Our target is a pyocin activator PrtN family protein from Photobacterium. Its site combines hydrophobic side chains from a helix, strands and loops with polar loop residues and an acidic patch.

Here is the target: MRNNSTFAALLTKYDNQILVPLSSVCEEFLGVNYRVARRQYAKNRLLIPIVRLSNSQKAPLLVHLEDLACFIELQRSRAKYQ

And here is our starting minibinder, 69 residues long: SSHDLSPAERRAARRRLERMFARNAEMFQRYYREALEEGDRRAARQVERLFARFLRMIRDEYREYAADD

Here is the predicted structure of the unmutated complex.
């Protein structure tokens, strides 16, 4: 997928980290606080893919910035129906 | 498009890729080690796939900005 401008902006926002915690994206991009986002994830209702990189209880719920860029572009596309 | 970038802009893009590589490679190595320590083969495989995808992205971006070393 090619989201060069959106993806580049996200990389700048997140200091070049390609994987970022769900807690750092959920309010701005999903419109819900982290407690709600985590509950949505547990119910398989979260709208973006989540990456978990171990089974440790300490392992964070991560969002890949390419996936977030895709989500943002999809939402923008839907908003064009005005 | 990278075709219109000045030599200074190309150097800045290359330095950004180097910083991005350093920051994320350390993260992938840590998660890989943790997956192996837990015996979690599925997680280890996921880290390998994500790291490979990341390396391809770095290679492709580097090719666009490396012309005037």
């Amino acid at each position: 997928m090619r989201n060069n401008s959106t993806f580049a902006a996200l990389l700048t926002k997140y200091d070049n980290q390609i994987l970022v915690p769900l807690s750092s994206v959920c309010e701005e991009f999903l419109g819900v606080n982290y407690r709600v986002a985590r509950r949505q994830y547990a119910k398989n209702r979260l709208l973006i893919p989540i990456v978990r990189l171990s089974n440790s209880q300490k392992a964070p719920l991560l969002v890949h910035l390419e996936d977030l860029a895709c989500f943002i572009e999809l939402q923008r596309s839907r908003a064009k129906y005005q | 498009s990278s075709h219109d970038l000045s030599p200074a802009e190309r150097r800045a893009a290359r330095r950004r890729l180097e910083r991005m590589f350093a920051r994320n490679a350390e993260m992938f190595q840590r998660y890989y080690r943790e997956a192996l320590e837990e015996g979690d083969r599925r997680a280890a495989r996921q880290v390998e796939r994500l790291f490979a995808r990341f390396l391809r992205m770095i290679r492709d971006e580097y090719r666009e900005y490396a012309a005037d070393d």

Every structure and every shift in binding here is computed, with no measurement to confirm it.

The binder uses two helices. The first runs along target residues Asp15 to Leu19 and reaches Leu53, while the second meets the target's Phe7, Ile18, Leu53 and Glu66. Substitutions always refer to the binder, and each step builds on the best design so far.

We begin with R19T, A35F and V47L. Binder Arg19 grazes target Asn16, Ala35 has no lasting contact, and Val47 rests on target Leu53. This form is predicted to perform far worse than the start, so we drop it. It has no reliable placement on the target. Larger side chains may crowd the target's Leu53 loop, but we cannot single one out.

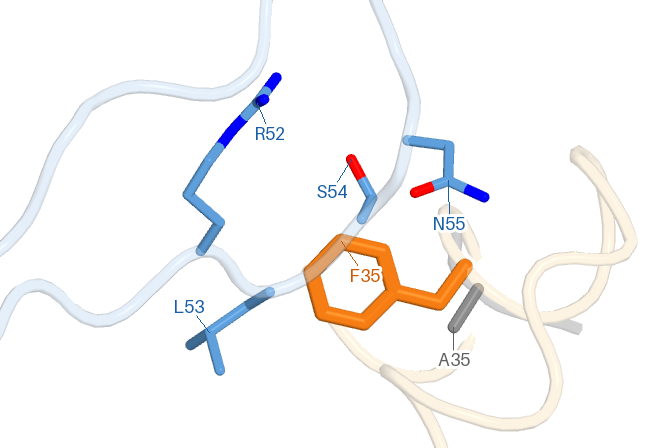
A35F is laid onto the earlier pose near target Arg52 to Asn55, with the old side chain gray, the new one orange and target residues blue. In every panel, a dashed line is a polar contact in that particular model; some don't hold up in repeat predictions, and the text doesn't count them.

Next come E38R and F54Y. Binder Glu38, on the first helix, brushes target Ser54 and Ser56, and Phe54, on the second, lies against target Ile18. The interface is expected to become weaker, and the start stays. The bound arrangement is uncertain, though a tyrosine hydroxyl might sit poorly against a hydrophobic partner.

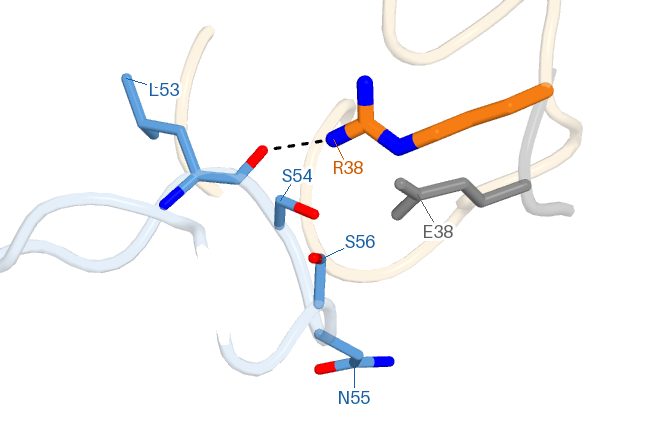
E38R is shown beside target Leu53 to Ser56.

Now we take E38D alone, shortening the side chain beside those target serines while keeping its charge. This variant should bind about as well as the start, and is not kept. Aspartate makes no steady contact, suggesting that the glutamate's light touch contributes little.

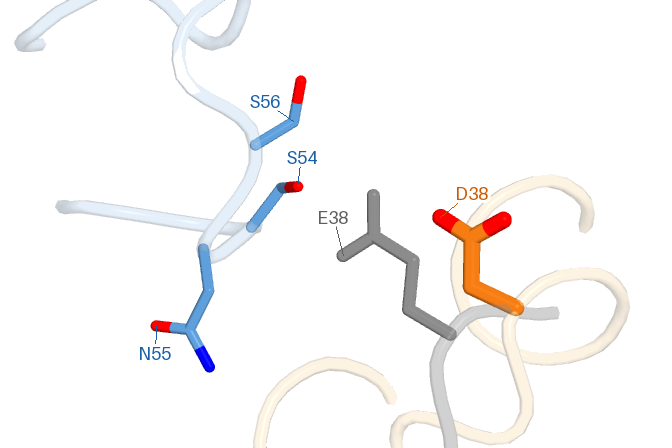
E38D appears with target Ser54, Asn55 and Ser56.

The next step combines R16L, R23Q and A44I. Binder Arg16 hydrogen-bonds to target Asn16, Arg23 forms a salt bridge with target Asp15 and a hydrogen bond with Gln17, and binder Ala44 has no regular partner. The predicted interaction is essentially unaffected, so we stay with the start. The leucine only skims Asn16, while the glutamine keeps a hydrogen bond to the Asp15 backbone. That salt bridge seems dispensable here.

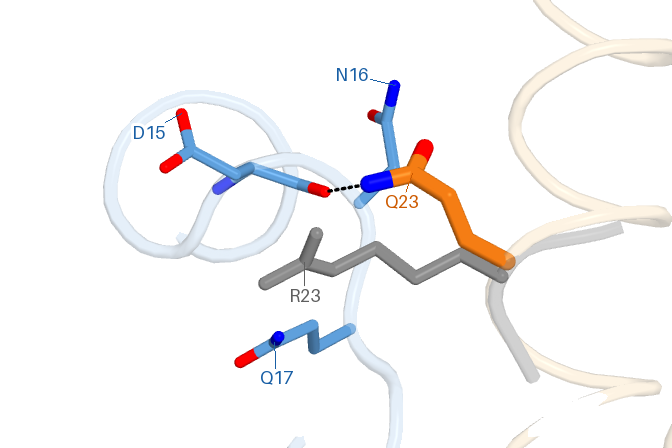
R23Q faces target Asp15, Asn16 and Gln17.

Consider N24L, Y31M and R53L. Binder Asn24 hydrogen-bonds to the target backbone at Asn16 and Ile18, Tyr31 lies against target Leu53, Pro60 and Leu62, and Arg53 pairs with target Glu66. In the model, this form performs far worse than the start and is discarded. No dependable pose emerges. Leucine can supply neither those hydrogen bonds nor the salt bridge, a plausible cost, although the substitutions are not separated.

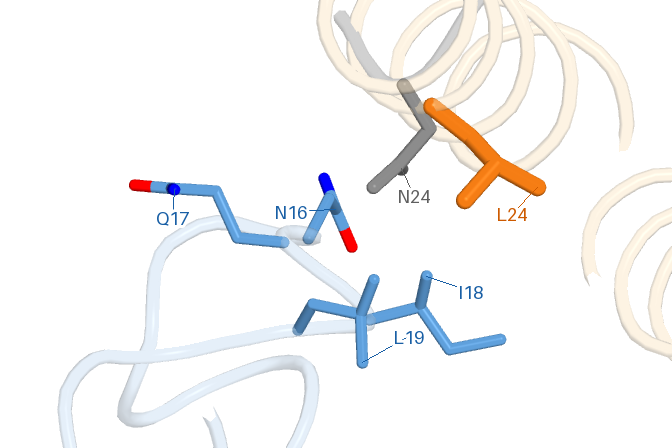
N24L is overlaid on the earlier pose beside target Asn16 to Leu19.

With E38S, we return to the binder glutamate that brushes target Ser54 and Ser56. The computed interface becomes neither stronger nor weaker, and we move on without it. Serine finds no lasting partner, which again suggests a peripheral position.

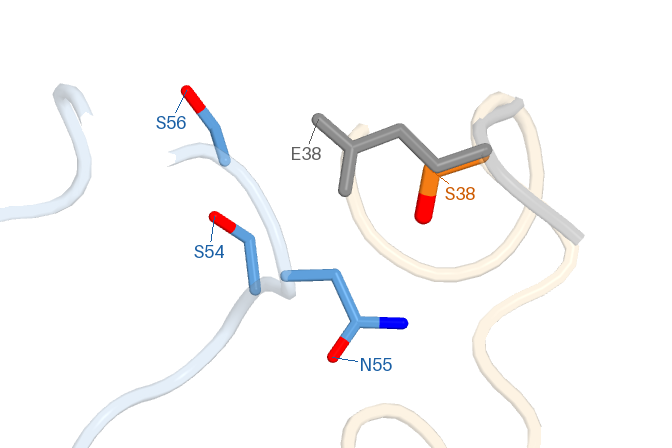
E38S sits near target Ser54, Asn55 and Ser56.

Now come S6T, L50T and F54L. Binder Ser6 lies in a loop without steady target contact. On the second helix, Leu50 grazes target Val51 and Leu53, and Phe54 meets target Ile18. This variant should bind more tightly, and it becomes the best design so far. Binder Thr6 stays uninvolved, Leu54 retains the Ile18 contact, and Thr50 also lightly reaches target Leu19 and His64. Among other shifts, binder Arg53 gains a salt bridge to target Asp67, while Tyr31 leaves target Leu62. Smaller side chains may let the helix settle differently, but the credit belongs to the group.

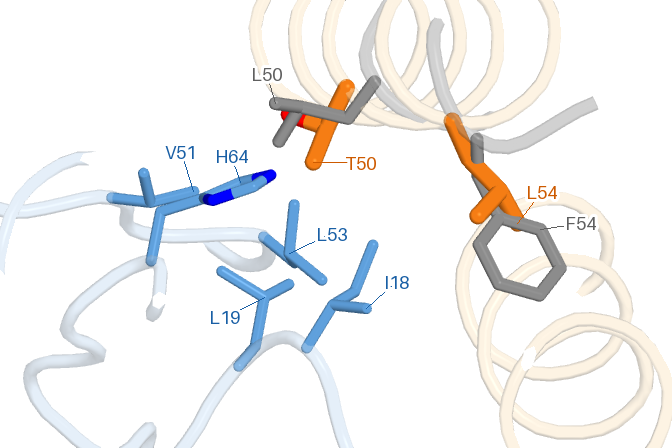
L50T and F54L are shown with target Ile18, Leu19, Val51, Leu53 and His64.

On that background we try R16L and R23I. Binder Arg16 now just skims target Ala8, Leu11 and Asn16, while Arg23 engages target Asp15 through Gln17. Interaction is predicted to be strongly disfavoured, so neither is kept. The binder cannot be placed with confidence. Lost polar contacts may matter, yet both arginines were replaced earlier without evident cost, so isoleucine's shape or the new background could be involved.

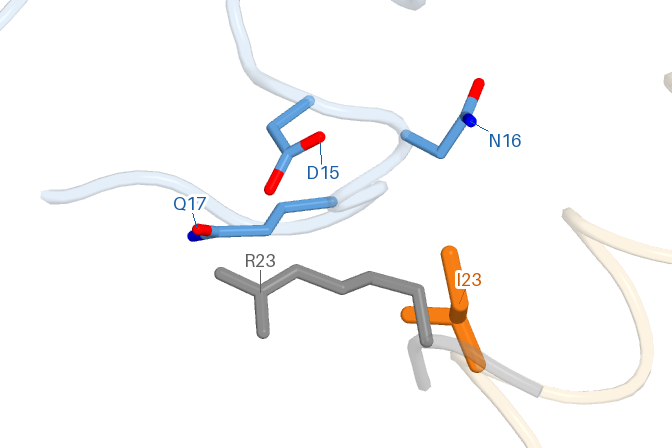
R23I is laid onto the earlier pose beside target Asp15, Asn16 and Gln17.

M57L changes a second-helix methionine that rests on target Phe7. This form is predicted to perform better than the best design so far, and we carry it forward. Leucine meets the same ring. Perhaps its less flexible side chain costs less to hold in place, though the contacts themselves show no difference.

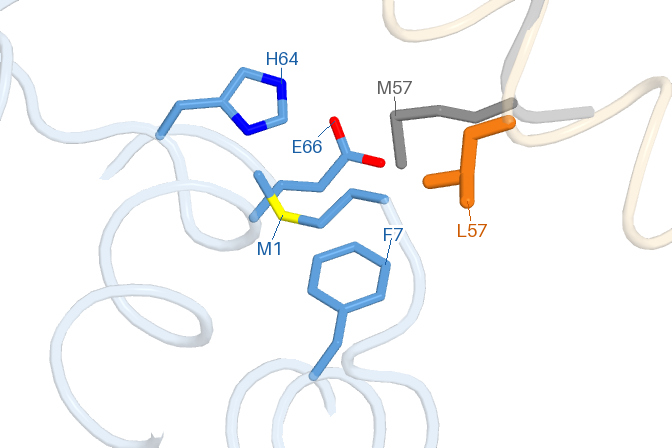
M57L appears among target Met1, Phe7, His64 and Glu66.

Next are M20I, R23V and A43G. Binder Met20 lies against target Leu11 and Ile18, Arg23 still bonds to target Asp15 and Gln17, and Ala43 brushes target Leu53 and Ser54. The modelled interface becomes stronger, and all three stay. Binder Ile20 now meets target Asn16, Val23 and Gly43 make only light contacts, and binder Asp40 gains a hydrogen bond to the backbone of target Asn55. Binder Phe28 slips off target Ile18. A better overall fit may outweigh the lost salt bridge, though we cannot say which substitution provides it.

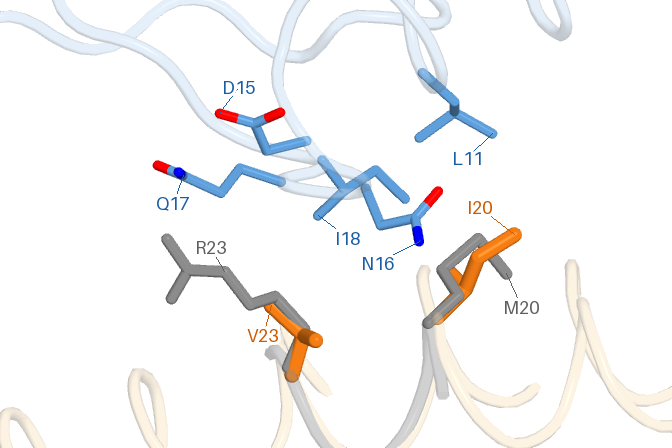
R23V and M20I are shown with target Leu11 and Asp15 to Ile18.

Y31A removes a binder ring that leans on target Leu53. The variant should bind about as well as the best design so far, and tyrosine stays. Alanine hardly reaches Leu53, but binder Phe28 regains target Ile18, which may compensate.

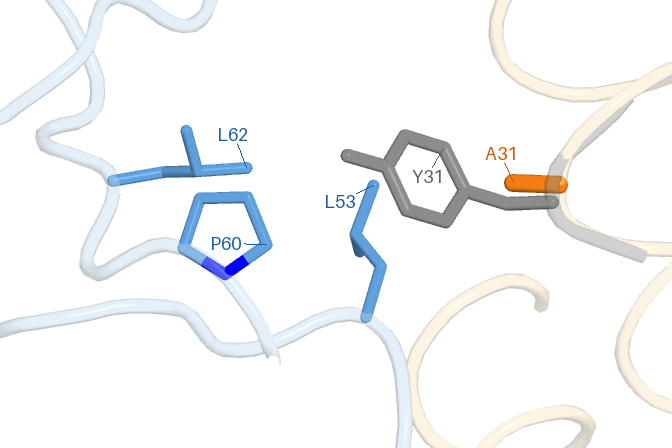
Y31A faces target Leu53, Pro60 and Leu62.

A13V enlarges a first-helix residue with no steady target contact. The computed interaction is disfavoured, and this variant is set aside. Valine has no target partner either, while binder Phe28 loses contact with target Leu53, so the effect is presumably indirect.

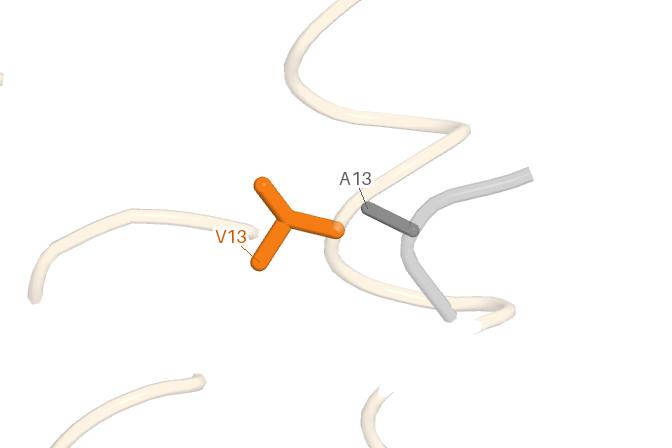
A13V is shown with no target residue close enough to draw.

Now we pair A13V with D60R, on the second helix, where the aspartate also lacks a steady target partner. The interface is predicted to become stronger, and we keep both. Binder Val13 remains out of contact, Arg60 just reaches target Glu66, and Thr50 loses its packing against target Leu19. Since A13V alone ranks worse, the comparison points to D60R. Exchanging negative for positive charge near the acidic patch probably helps.

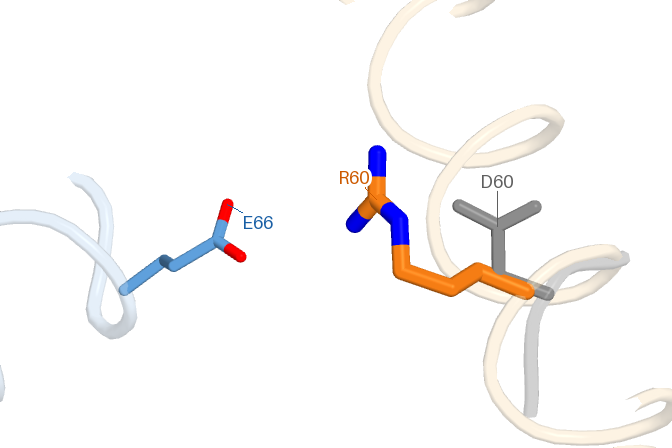
D60R is shown near target Glu66.

M27Q puts a polar amide where a first-helix methionine covers target Leu19. This variant should bind far less tightly than the best design so far, so methionine stays. Glutamine holds no steady contact, and binder Phe28 loses target Leu53. Contacts gained elsewhere, with target Ser54 and Ile18, apparently cannot replace this hydrophobic packing.

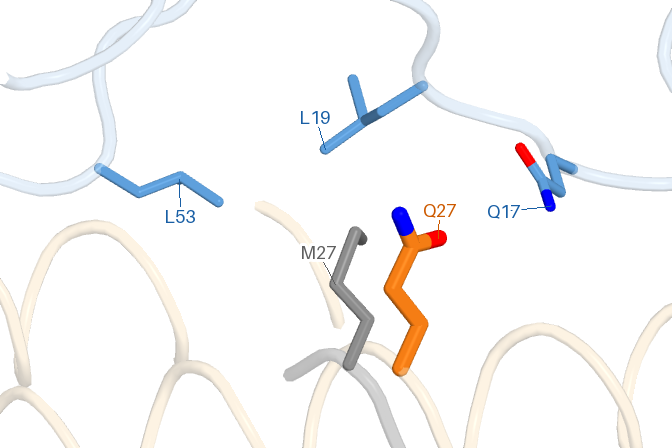
M27Q appears with target Gln17, Leu19 and Leu53.

Take Y31L with R42E. Binder Tyr31 rests on target Leu53, and Arg42 grazes target Asn55. This form is expected to perform worse, and we leave it behind. The leucine scarcely reaches Leu53, the glutamate settles against Asn55, and binder Met27 and Phe28 lose target Leu19 and Leu53, respectively. Those losses may explain the result. Because alanine is tolerated at position 31, the missing ring alone is an unlikely cause.

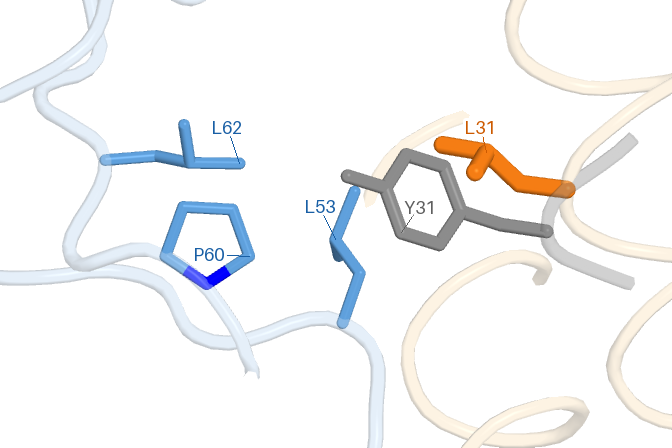
Y31L is shown beside target Leu53, Pro60 and Leu62.

Another step brings I20V, Y31E and E61P. Binder Ile20 contacts target Leu11 and Asn16, Tyr31 meets target Leu53, and Glu61 lies against target Met1 and hydrogen-bonds to its backbone. The predicted interface becomes far weaker, and none is retained. There is no trustworthy pose to inspect. Proline could disrupt the second helix, and a charge beside Leu53 could be costly, but their shares are unknown.

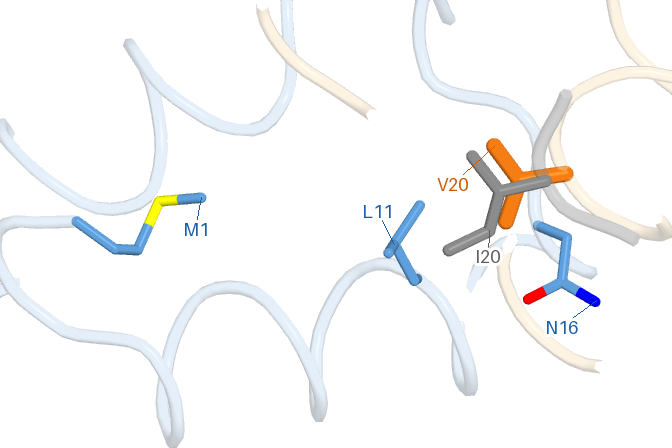
I20V appears with target Met1, Leu11 and Asn16.

Q46K replaces a second-helix glutamine lying against target Leu53. The variant should bind much less tightly than the best design so far, so we keep glutamine. Lysine instead hydrogen-bonds to the backbone of target Arg52, binder Thr50 gains target Leu53, and binder Asp40 loses its packing against target Asn55. A positive charge near Arg52 may be unwelcome, though the contacts hardly explain so large a drop.

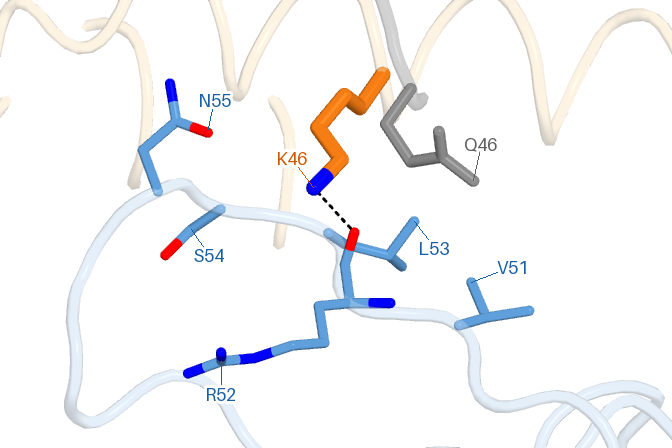
Q46K is shown along target Val51 to Asn55.

G43I adds bulk where the binder's glycine lightly touches target Leu53 and Ser54. The modelled interaction is about unchanged, and glycine stays. Isoleucine presses against target Leu53 through Asn55, and binder Tyr31 and Glu34 pick up target Ser54. However, binder Asp40 releases Asn55 and binder Gln46 releases Leu53, so gains and losses seem to cancel.

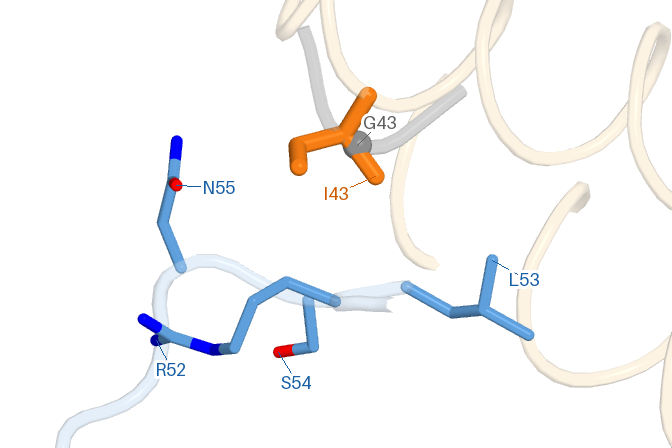
G43I sits beside target Arg52 to Asn55.

The best design overall therefore carries S6T, A13V, M20I, R23V, A43G, L50T, F54L, M57L and D60R. It is predicted to bind far better than the start, with a confidently modelled interface.

Here is its sequence: SSHDLTPAERRAVRRRLERIFAVNAEMFQRYYREALEEGDRRGARQVERTFARLLRLIRREYREYAADD

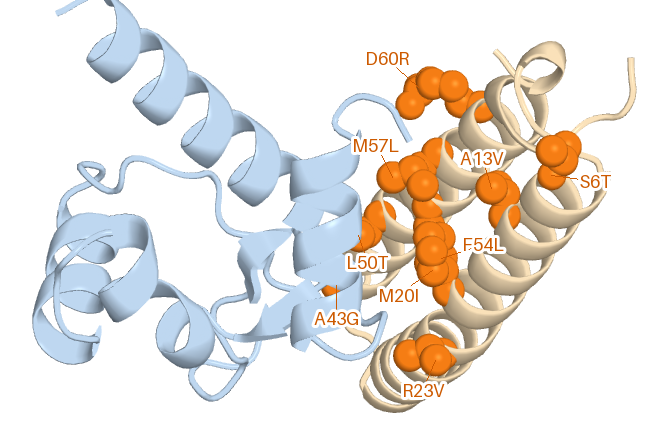
The whole final complex shows the target in pale blue and the binder in pale orange, with side chains that differ from the start as orange spheres.

So what does this target want? The predictions favour a hydrophobic centre, with binder Met27 on target Leu19, Phe28 across target Ile18, Leu19 and Leu53, and Leu57 on target Phe7. Binder Tyr31, Gln46 and Val47 surround target Leu53, although the tyrosine ring appears optional. Smaller residues at binder positions 23, 50 and 54, and isoleucine at 20, are favoured only as parts of combinations.

Around that centre, the favoured design is polar. Binder Asn24 and Asp40 hydrogen-bond to the target's loop backbones, Arg16 reaches target Ala8 and Thr12, and binder Glu61 and Tyr65 hold the target's amino terminus. Positive charge suits the acidic patch, where binder Arg53 pairs with target Glu66 and Asp67, and binder Arg60 lies nearby.

The clearest things to avoid in the binder, by these predictions, are a polar amide at 27 and lysine at 46. With less certainty, because they come in groups, we would also avoid leucine at 24 or 53, glutamate at 31, bulk at 35 and proline at 61. And added packing, as at 43, brings no predicted gain when it displaces contacts already there.